Shaping a minibinder against a streptococcal cyclophilin-like protein

A tryptophan, the only one in the target sequence, lay on a strand within the binding site. The target was a cyclophilin-like domain-containing protein from Streptococcus, and the sequence used may be just one domain of it.

Target sequence: MIQAIINNQTFEVELNNSQAAQEFVALLPLTVIMEDVNGNEKYKHLETHFTVDNQPAEQIRAGDLKLWSGNGLALFYKDFFSSYTYTDLGRILDTERLTSTLGTGSLSVTFTGLDEL

Starting design, a minibinder of 67 residues: MNMTREEMREDLKEVLAMMEEAQEALMAYLEENGEDEENMSDEEIVLRHRVANLFMQAVALIKRLAQ

Predicted complex (target, then binder):
């Protein structure tokens, strides 16, 4: 479990046990400016290349946190179907509050370890 | 005469087949060219993500409409 701090609000992020999730934790604390893409995700291309374990998405849900192409961090904030594959990292469970907090446009997101709070 | 719902569904299945071929080609292109990112601007990297992800969303939608 880690946290995402967005617009002075704290969200719990439930990470899976994947190698990529462990590698992501090793980068924390991490602050990134994420771009709004396609009206359904916030996206940041990271310089770190993570272990790839691409899985079919089929149905993406608001709160999903995934890696695109092993180095693109995508935080989805809408439910939709997709034929793409991603490496799953985890999800934010409080999706109604997340969606209202994210809004449109670019914004800063800080990911931090649980023990820092 | 306007096209029937069933005729439109059959046309969508043909378009879907072409989109699935294009999907495979796009995935192969992105896999083959991913190492070139060090020579790309951030804007170009984001554009690739934007287009690829929107296309795959469209493929998924058309699959559902063609059923």
């Amino acid at each position: 479990m880690i946290q995402a701090i967005i617009n002075n609000q704290t969200f719990e992020v439930e990470l899976n046990n994947s190698q990529a999730a462990q590698e992501f934790v090793a980068l924390l604390p991490l602050t990134v400016i994420m771009e709004d893409v396609n009206g359904n995700e916030k996206y940041k291309h990271l310089e770190t290349h993570f272990t790839v374990d691409n899985q079919p998405a089929e149905q993406i849900r608001a709160g999903d946190l995934k890696l695109w192409s092993g180095n693109g961090l995508a935080l989805f904030y809408k439910d939709f179907f997709s034929s793409y594959t991603y490496t799953d990292l985890g999800r934010i469970l409080d999706t109604e509050r997340l969606t209202s907090t994210l809004g449109t446009g670019s914004l800063s997101v800080t990911f931090t370890g649980l023990d820092e709070l | 005469m306007n096209m029937t719902r069933e005729e439109m569904r059959e046309d969508l299945k043909e378009v879907l087949a072409m989109m699935e071929e294009a999907q495979e080609a796009l995935m192969a292109y992105l896999e083959e060219n991913g190492e070139d990112e060090e020579n790309m601007s951030d804007e170009e990297i984001v554009l690739r993500h934007r287009v690829a992800n929107l296309f795959m969303q469209a493929v998924a939608l058309i699959k559902r409409l063609a059923q």

The tryptophan, Trp68, shared the target's strands with Val37, Glu41, Tyr43, Lys44 and His45. A target loop running from Asp79 to Tyr84 added aromatic rings and serines. The starting binder met both regions mainly through its second helix. Every structure and outcome described here came from computation, and none was measured. In each trial, one or more binder residues were replaced in the baseline, meaning the best design up to that point, and the variant was compared with it.

Trial 1 combined Met1Phe, His49Tyr and Asn53Thr. Met1, in the binder's N-terminal loop, had no steady partner. On the second helix, His49 hydrogen-bonded to target Glu41 and lay against Tyr43 and Trp68, while Asn53 touched target Tyr84 and hydrogen-bonded to Tyr86. The set was predicted to weaken binding and was dropped. The variant could not be placed confidently on the target, so the contacts offered no explanation.

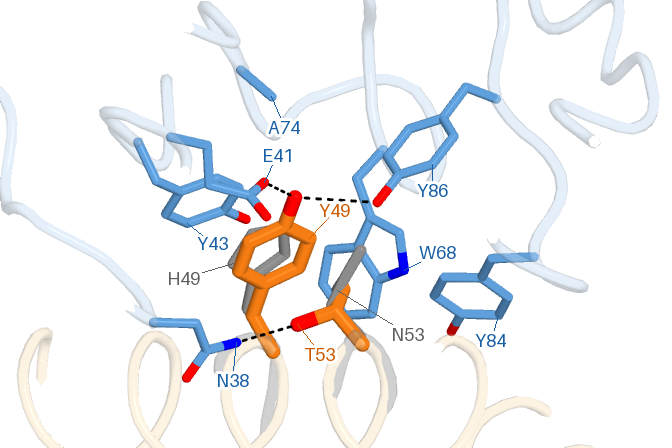
His49Tyr and Asn53Thr, with old side chains in gray, new ones in orange, and target residues including Glu41, Trp68 and Tyr86 in blue. Throughout, dashed lines are the polar contacts of just the one model drawn; the discussion ignores those that don't recur across predictions.

Trial 2 made the single replacement Ala60Arg, where the second helix rested against target Phe81 and Ser82. It was predicted to be strongly deleterious, and no reliable complex emerged. Alanine lets a helix approach a surface closely, and there was probably no room here for a long, charged side chain.

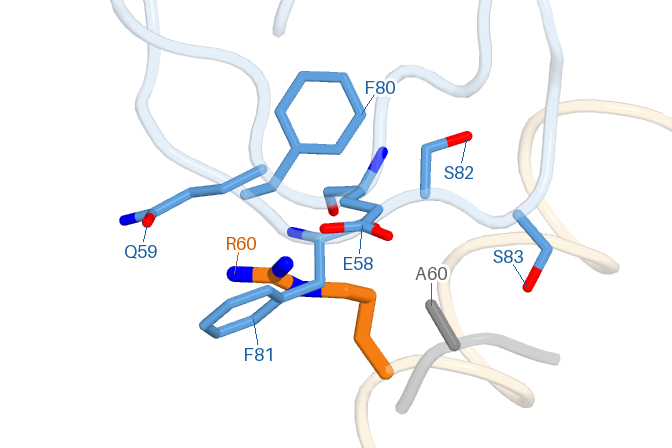
Ala60Arg beside target Phe81, Ser82 and Ser83.

Trial 3 tested His49Met, exchanging the ring that hydrogen-bonded to target Glu41 and touched Tyr43 and Trp68. The replacement was predicted to boost binding, and the variant became the baseline. Met49 gave up Glu41, kept both aromatic partners and reached target Val37. Elsewhere, binder Met1 settled onto target Asp79, Phe80 and Phe81, while binder Met27, Glu37 and Ile45 lost their contacts with target Tyr84, Asn71 and His45, respectively. A flexible, nonpolar side chain may have suited the patch around the tryptophan while letting the binder shift to engage its N-terminus.

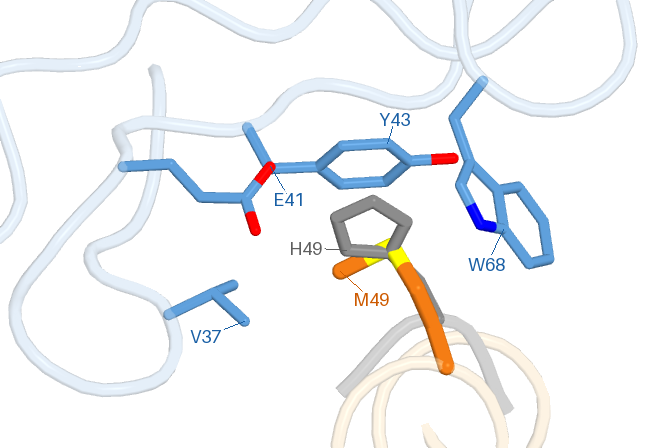
His49Met among target Val37, Glu41, Tyr43 and Trp68.

Trial 4 brought together Met3Val, Ile45Met and Lys63Leu. Met3, in the N-terminal loop, lay against target Phe81, whereas Ile45 and Lys63 on the second helix only grazed target Trp68 and Ser83, respectively. The combination was expected to hurt badly. With no dependable model of the complex, the loss could not be traced to any one replacement.

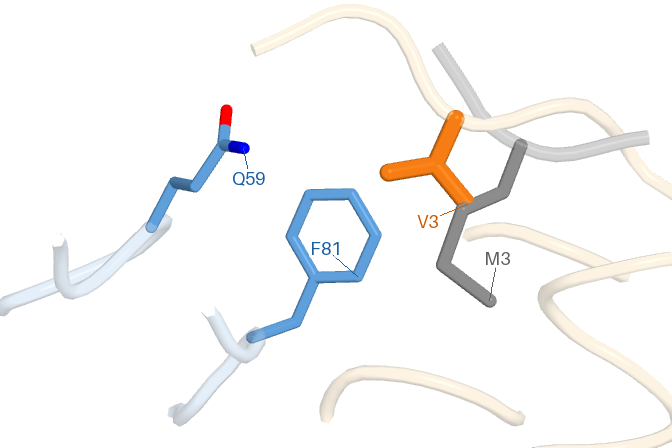
Met3Val near target Gln59 and Phe81.

In trial 5, Asp42Glu lengthened an acidic side chain on the second helix that had just brushed target His45. This was predicted to strengthen binding and was carried forward alongside Met49. Glu42 formed a salt bridge with target Lys44 and packed against His45, and binder Gln57 gained a hydrogen bond to target Asn40. Since the charge was unchanged, the likely advantage was reach: an extra methylene could bring the carboxylate within range of the lysine.

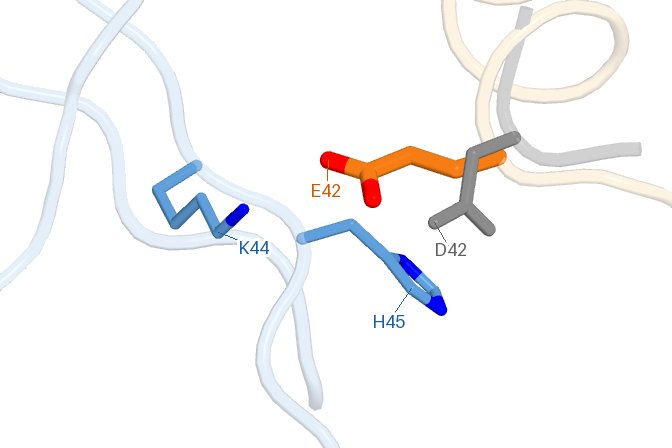
Asp42Glu with target Lys44 and His45.

Trial 6 introduced Met49Glu, Ala52Ile and Leu61Glu along the second helix. Met49 sat among target Val37, Tyr43 and Trp68, while Ala52 and Leu61 made glancing contact with target Tyr84 and Phe81, respectively. Together the replacements were predicted to diminish binding sharply, and the binder's position became uncertain. A carboxylate on a largely nonpolar patch, close to target Glu41, was a plausible liability, though it was never tested alone.

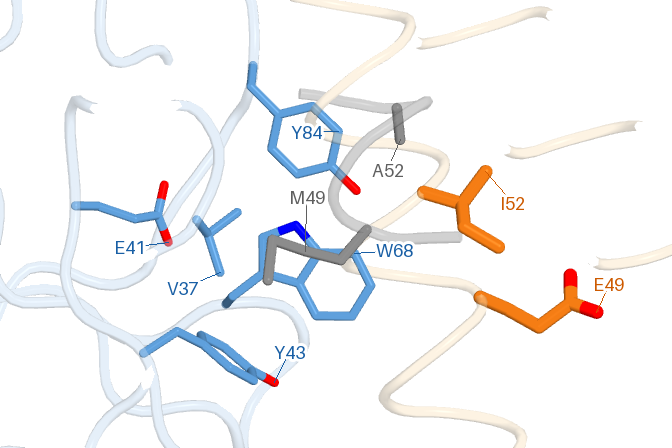
Met49Glu and Ala52Ile with target Val37, Glu41, Tyr43, Trp68 and Tyr84.

Trial 7 altered the same helix with Ile45Leu, Ala60Leu and Arg64Lys. In the baseline, Ile45 touched target His45, Ala60 met target Phe81 and Ser82, and Arg64 lay on target Phe81 while forming a salt bridge with Glu58. The set was predicted to be highly deleterious, and it yielded no trustworthy pose. Crowding at position 60 would agree with trial 2, but the other replacements may have contributed.

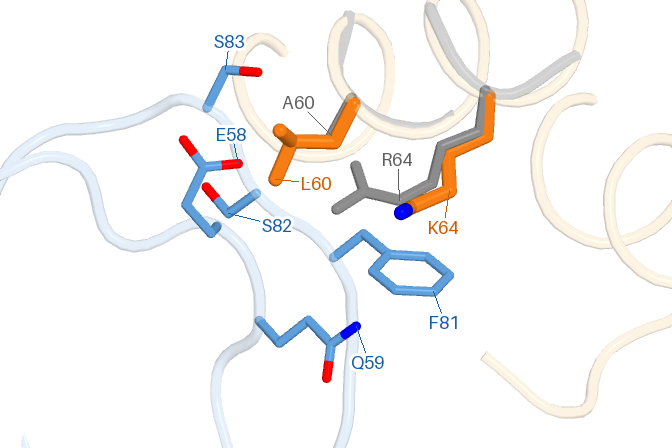
Ala60Leu and Arg64Lys near target Glu58, Phe81 and Ser82.

Trial 8 joined Met1Gln to Glu6Lys and Lys13Leu. Met1 by now rested on target Asp79, Phe80 and Phe81, and the other two residues, on the first helix, had no lasting contact with the target. These changes were predicted to weaken binding greatly. No convincing complex was found. A polar amide may have been a poor substitute for methionine against the phenylalanines, although the altered charges on the first helix could also have mattered.

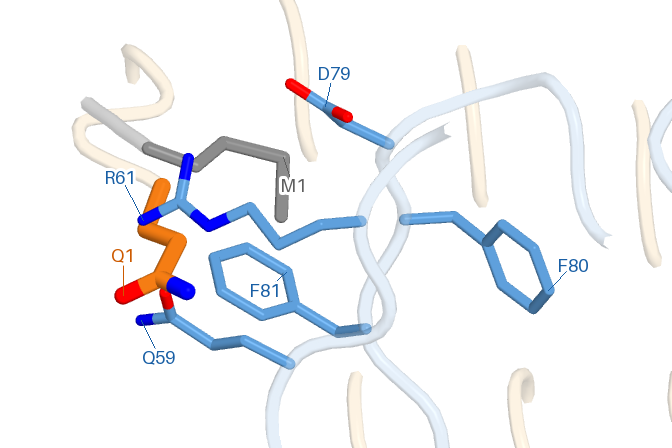
Met1Gln beside target Asp79, Phe80 and Phe81.

Trial 9 made the replacement Met49His, restoring the original residue against target Val37, Tyr43 and Trp68, now with binder Glu42 present. It was expected to hurt considerably. The histidine kept those partners and hydrogen-bonded to target Glu41, while binder Glu37 and Asn53 recovered their starting contacts with target Asn71, Tyr84 and Tyr86. Binder Met1, however, came off the target loop. The added hydrogen bonds apparently did not make up for that lost packing.

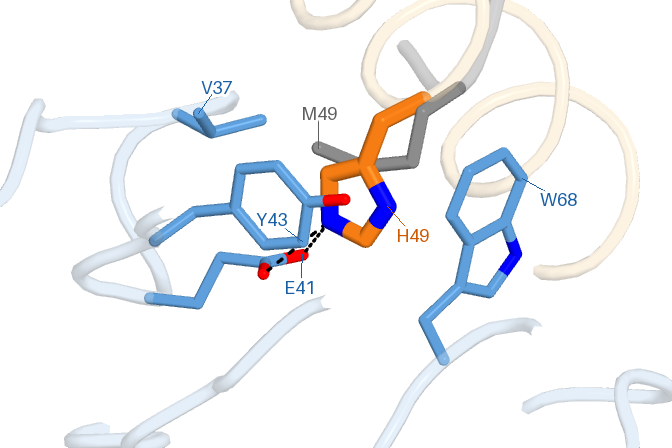
Met49His among target Val37, Glu41, Tyr43 and Trp68.

Trial 10 examined Met56Gln. This methionine on the second helix packed against target Ser83 and Tyr84, and its backbone hydrogen-bonded to the backbone of that serine. The replacement was predicted to diminish binding severely, leaving no well-defined pose. Glutamine has the same backbone groups and a similar length, so the loss probably reflected a need for a nonpolar side chain beside the tyrosine ring.

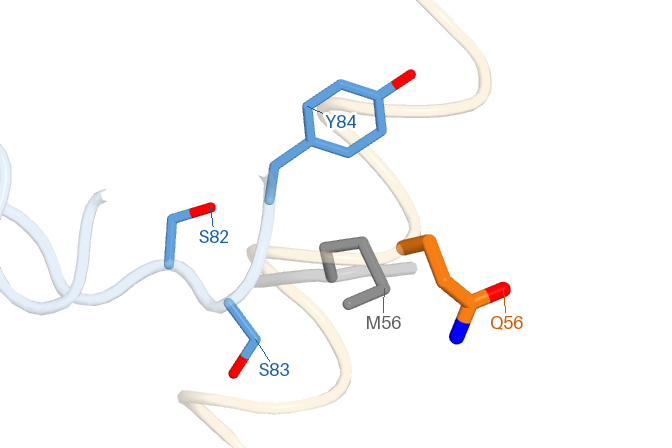
Met56Gln next to target Ser82, Ser83 and Tyr84.

In trial 11, Glu42Tyr replaced the residue that paired with target Lys44 and leaned on His45. Tyrosine was predicted to be markedly deleterious, and the binder could not be positioned with confidence. A neutral ring cannot form the salt bridge, and its bulk may also have fitted poorly.

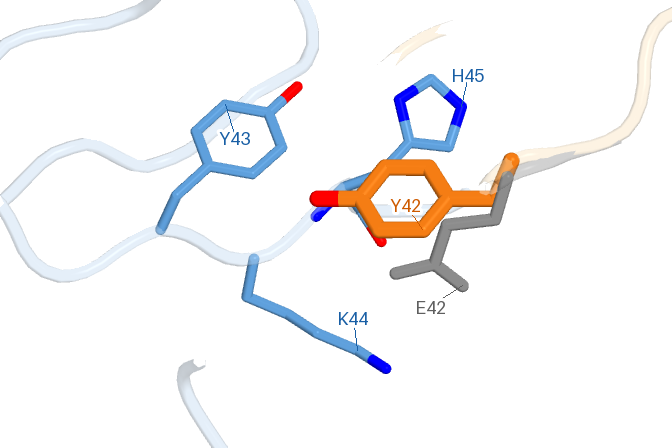
Glu42Tyr with target Tyr43, Lys44 and His45.

Trial 12 combined Glu42Met, Met56Gln and Val59Phe on the second helix. Glu42 held the salt bridge to target Lys44, Met56 covered target Ser83 and Tyr84, and Val59 also touched that serine. The trio was predicted to weaken binding substantially, and no reliable arrangement was obtained. Because Met56Gln had been very costly by itself, the result said little about the other two.

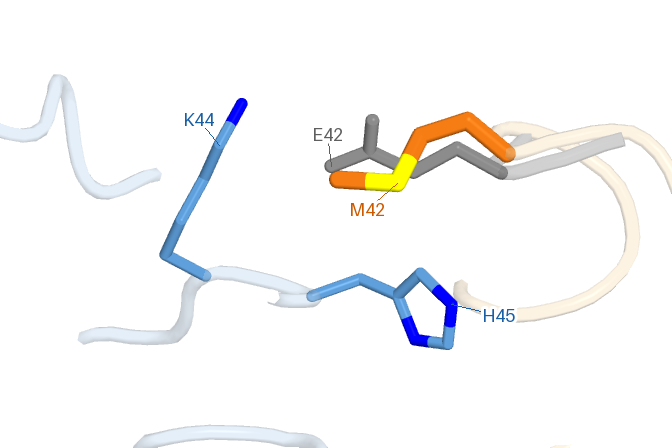
Glu42Met beside target Lys44 and His45.

Trial 13 moved to the first helix with Met8Val, at a residue that only skimmed target Phe81. The replacement was expected to hurt a great deal. Val8 had no steady target partner, and binder Val46 lost its contact with target Glu35. These small changes did not explain so large an effect. Valine's branched side chain, which favors helices less than methionine does, may have disturbed the binder itself.

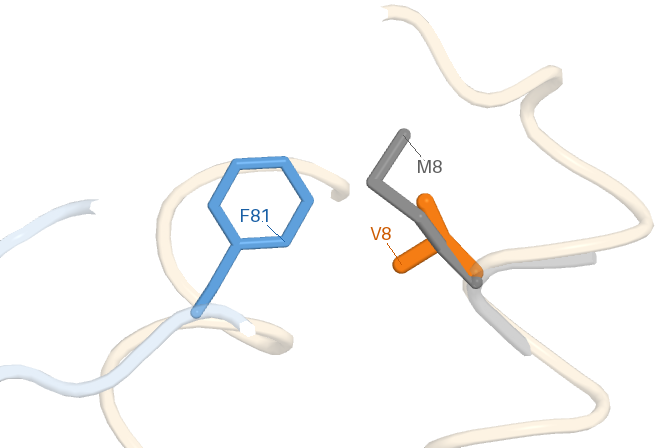
Met8Val near target Phe81.

Trial 14 applied Glu42Asp, Met49His and Asn53Ser. Glu42 engaged target Lys44 and His45, Met49 lay on target Val37, Tyr43 and Trp68, and Asn53 in this baseline hydrogen-bonded to target Glu41 and Trp68. The combination was predicted to diminish binding. His49 kept the methionine's partners and bonded to target Glu41, but Asp42 lost steady contact and Ser53 touched the target only lightly. Binder Gln23 and Met56 gained hydrogen bonds to target Ser83, and binder Leu30 reached target Trp68, while Met1 left the target loop. Losing the salt bridge and the N-terminal packing may have outweighed those gains.

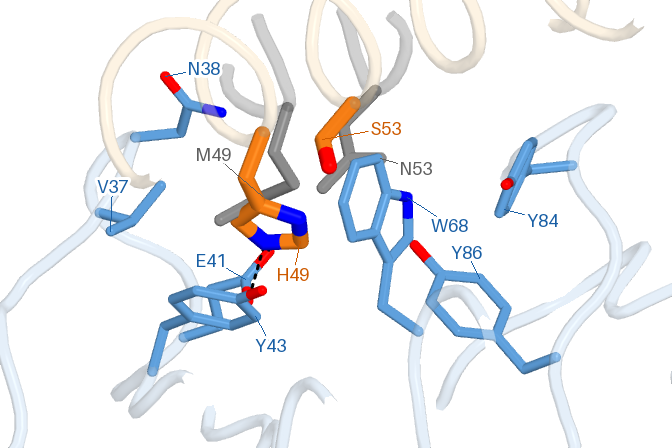
Met49His and Asn53Ser with target Val37, Asn38, Glu41, Tyr43 and Trp68.

Trial 15 tested Met3Gln, where the binder's N-terminal loop pressed on target Phe81. It was predicted to be deleterious. Gln3 scarcely reached the ring, suggesting that this aromatic surface was better covered by a nonpolar side chain than by an amide.

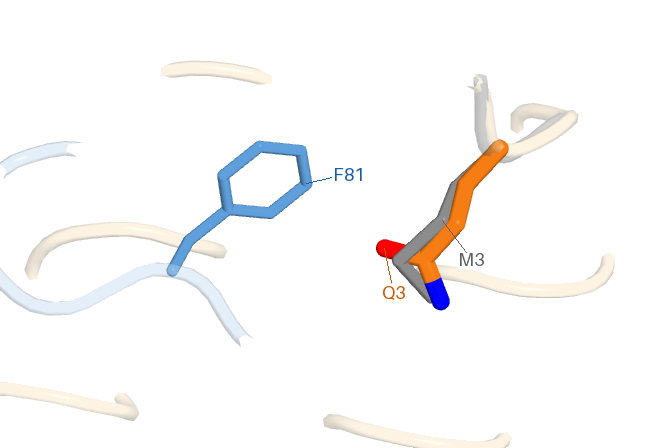
Met3Gln beside target Phe81.

In trial 16, Met49Tyr put a large aromatic residue at the position facing target Val37, Tyr43 and Trp68. The replacement was predicted to weaken binding sharply. Tyr49 retained those contacts and hydrogen-bonded to target Glu41. Binder Met27 reached target Tyr84 and binder Glu37 bonded to target His45 and Asn71, yet Met1 again lost its hold. As in trial 9, a ring at position 49 in this background seemed to favor a pose that left Met1 unused.

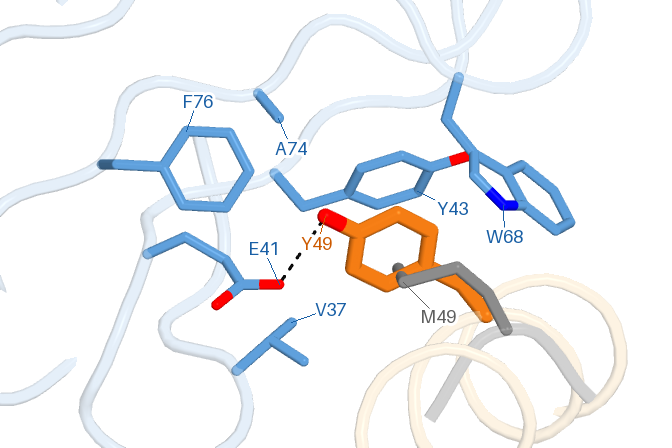
Met49Tyr among target Val37, Glu41, Tyr43 and Trp68.

Trial 17 made the lone replacement Met1Asp, at the residue covering target Asp79, Phe80 and Phe81. This was expected to hurt. Asp1 found no stable contact, and binder Gln57 lost its hydrogen bond to target Asn40. A short acidic side chain was probably ill matched to two phenylalanines and another aspartate.

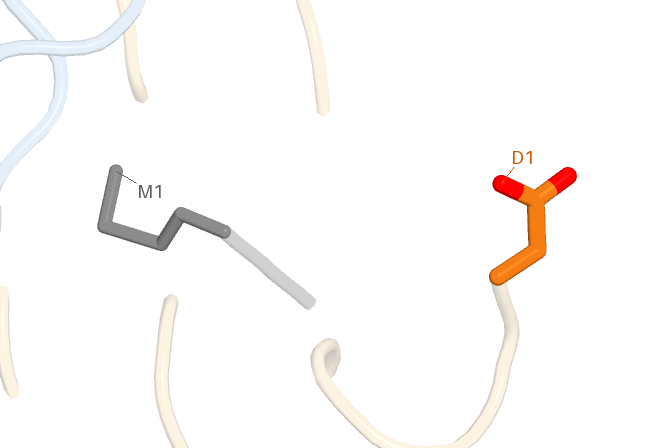
Met1Asp, with no target residue near enough to be drawn.

Trial 18 combined Asp11Glu, Met49His and Asn53Ser. Asp11, on the first helix, had no steady partner, Met49 rested on target Val37, Tyr43 and Trp68, and Asn53 hydrogen-bonded to target Glu41 and Trp68. The set was predicted to boost binding greatly, and the variant became the baseline. His49 kept the packing and added a hydrogen bond to target Glu41, Ser53 made only light contacts, and Glu11 grazed target Phe80. Binder Ala52 came to lie on target Trp68, while binder Glu42, Val46 and Arg50 lost packing against target His45, Glu35 and Asn38, respectively.

This time histidine coexisted with both the Met1 contacts and the Glu42 salt bridge. One interpretation was that the smaller serine left room for His49 to engage target Glu41 without displacing the binder. Serine did not guarantee this, however, since trial 14 had the same pair, with aspartates at positions 11 and 42, and lost the Met1 contacts. Comparison with trial 9 showed that Glu11 and Ser53 together transformed the prediction for a design carrying His49, but neither was tested alone.

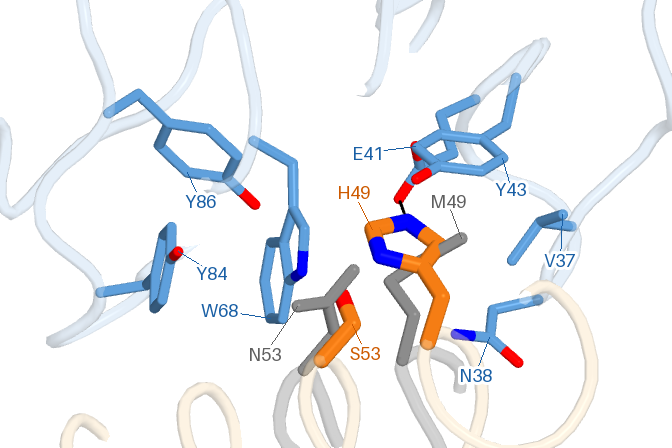
Met49His and Asn53Ser with target Val37, Asn38, Glu41, Tyr43 and Trp68.

The design from trial 18 was the best overall, with a confidently modelled interface and far better predicted binding than the start. It carried Asp11Glu, Asp42Glu and Asn53Ser, position 49 having returned to histidine.

Final design: MNMTREEMREELKEVLAMMEEAQEALMAYLEENGEDEENMSEEEIVLRHRVASLFMQAVALIKRLAQ

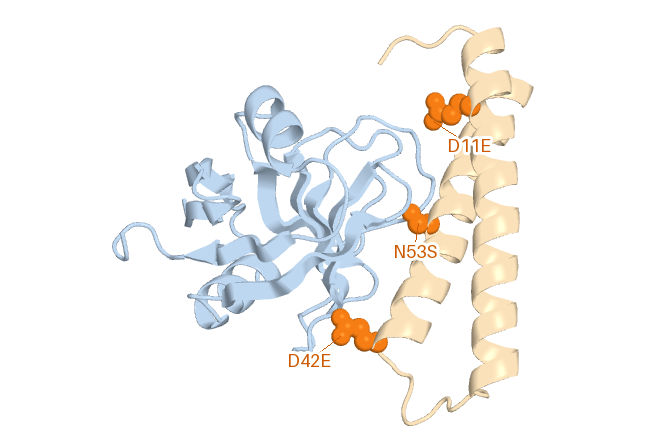
The whole final complex, with the target in pale blue, the binder in pale orange and the side chains that differ from the start as orange spheres.

Taken together, the predictions favored a binder that held the target's strands and its aromatic loop at once. On the strands, they favored glutamate at binder position 42, with the charge and length to reach target Lys44, over aspartate or tyrosine. Position 49 needed to cover target Val37, Tyr43 and Trp68, and the preferred residue depended on context. Methionine did better while Asp11 and Asn53 were present, but the top design used histidine, bonded to target Glu41, in the company of binder Glu11, Glu42 and Ser53.

At the target loop, the predictions favored nonpolar side chains: methionines at binder positions 1 and 3 around target Phe81, another at 56 against target Ser83 and Tyr84, and a small alanine at 60. Binder Arg64 supplied a salt bridge to target Glu58, though its value was never isolated, and binder Met8 was worth keeping despite its marginal contact. The changes to avoid were polar replacements for the methionines at 1, 3 and 56, bulk at 60, and new hydrogen bonds on the strands that came at the expense of packing on the loop.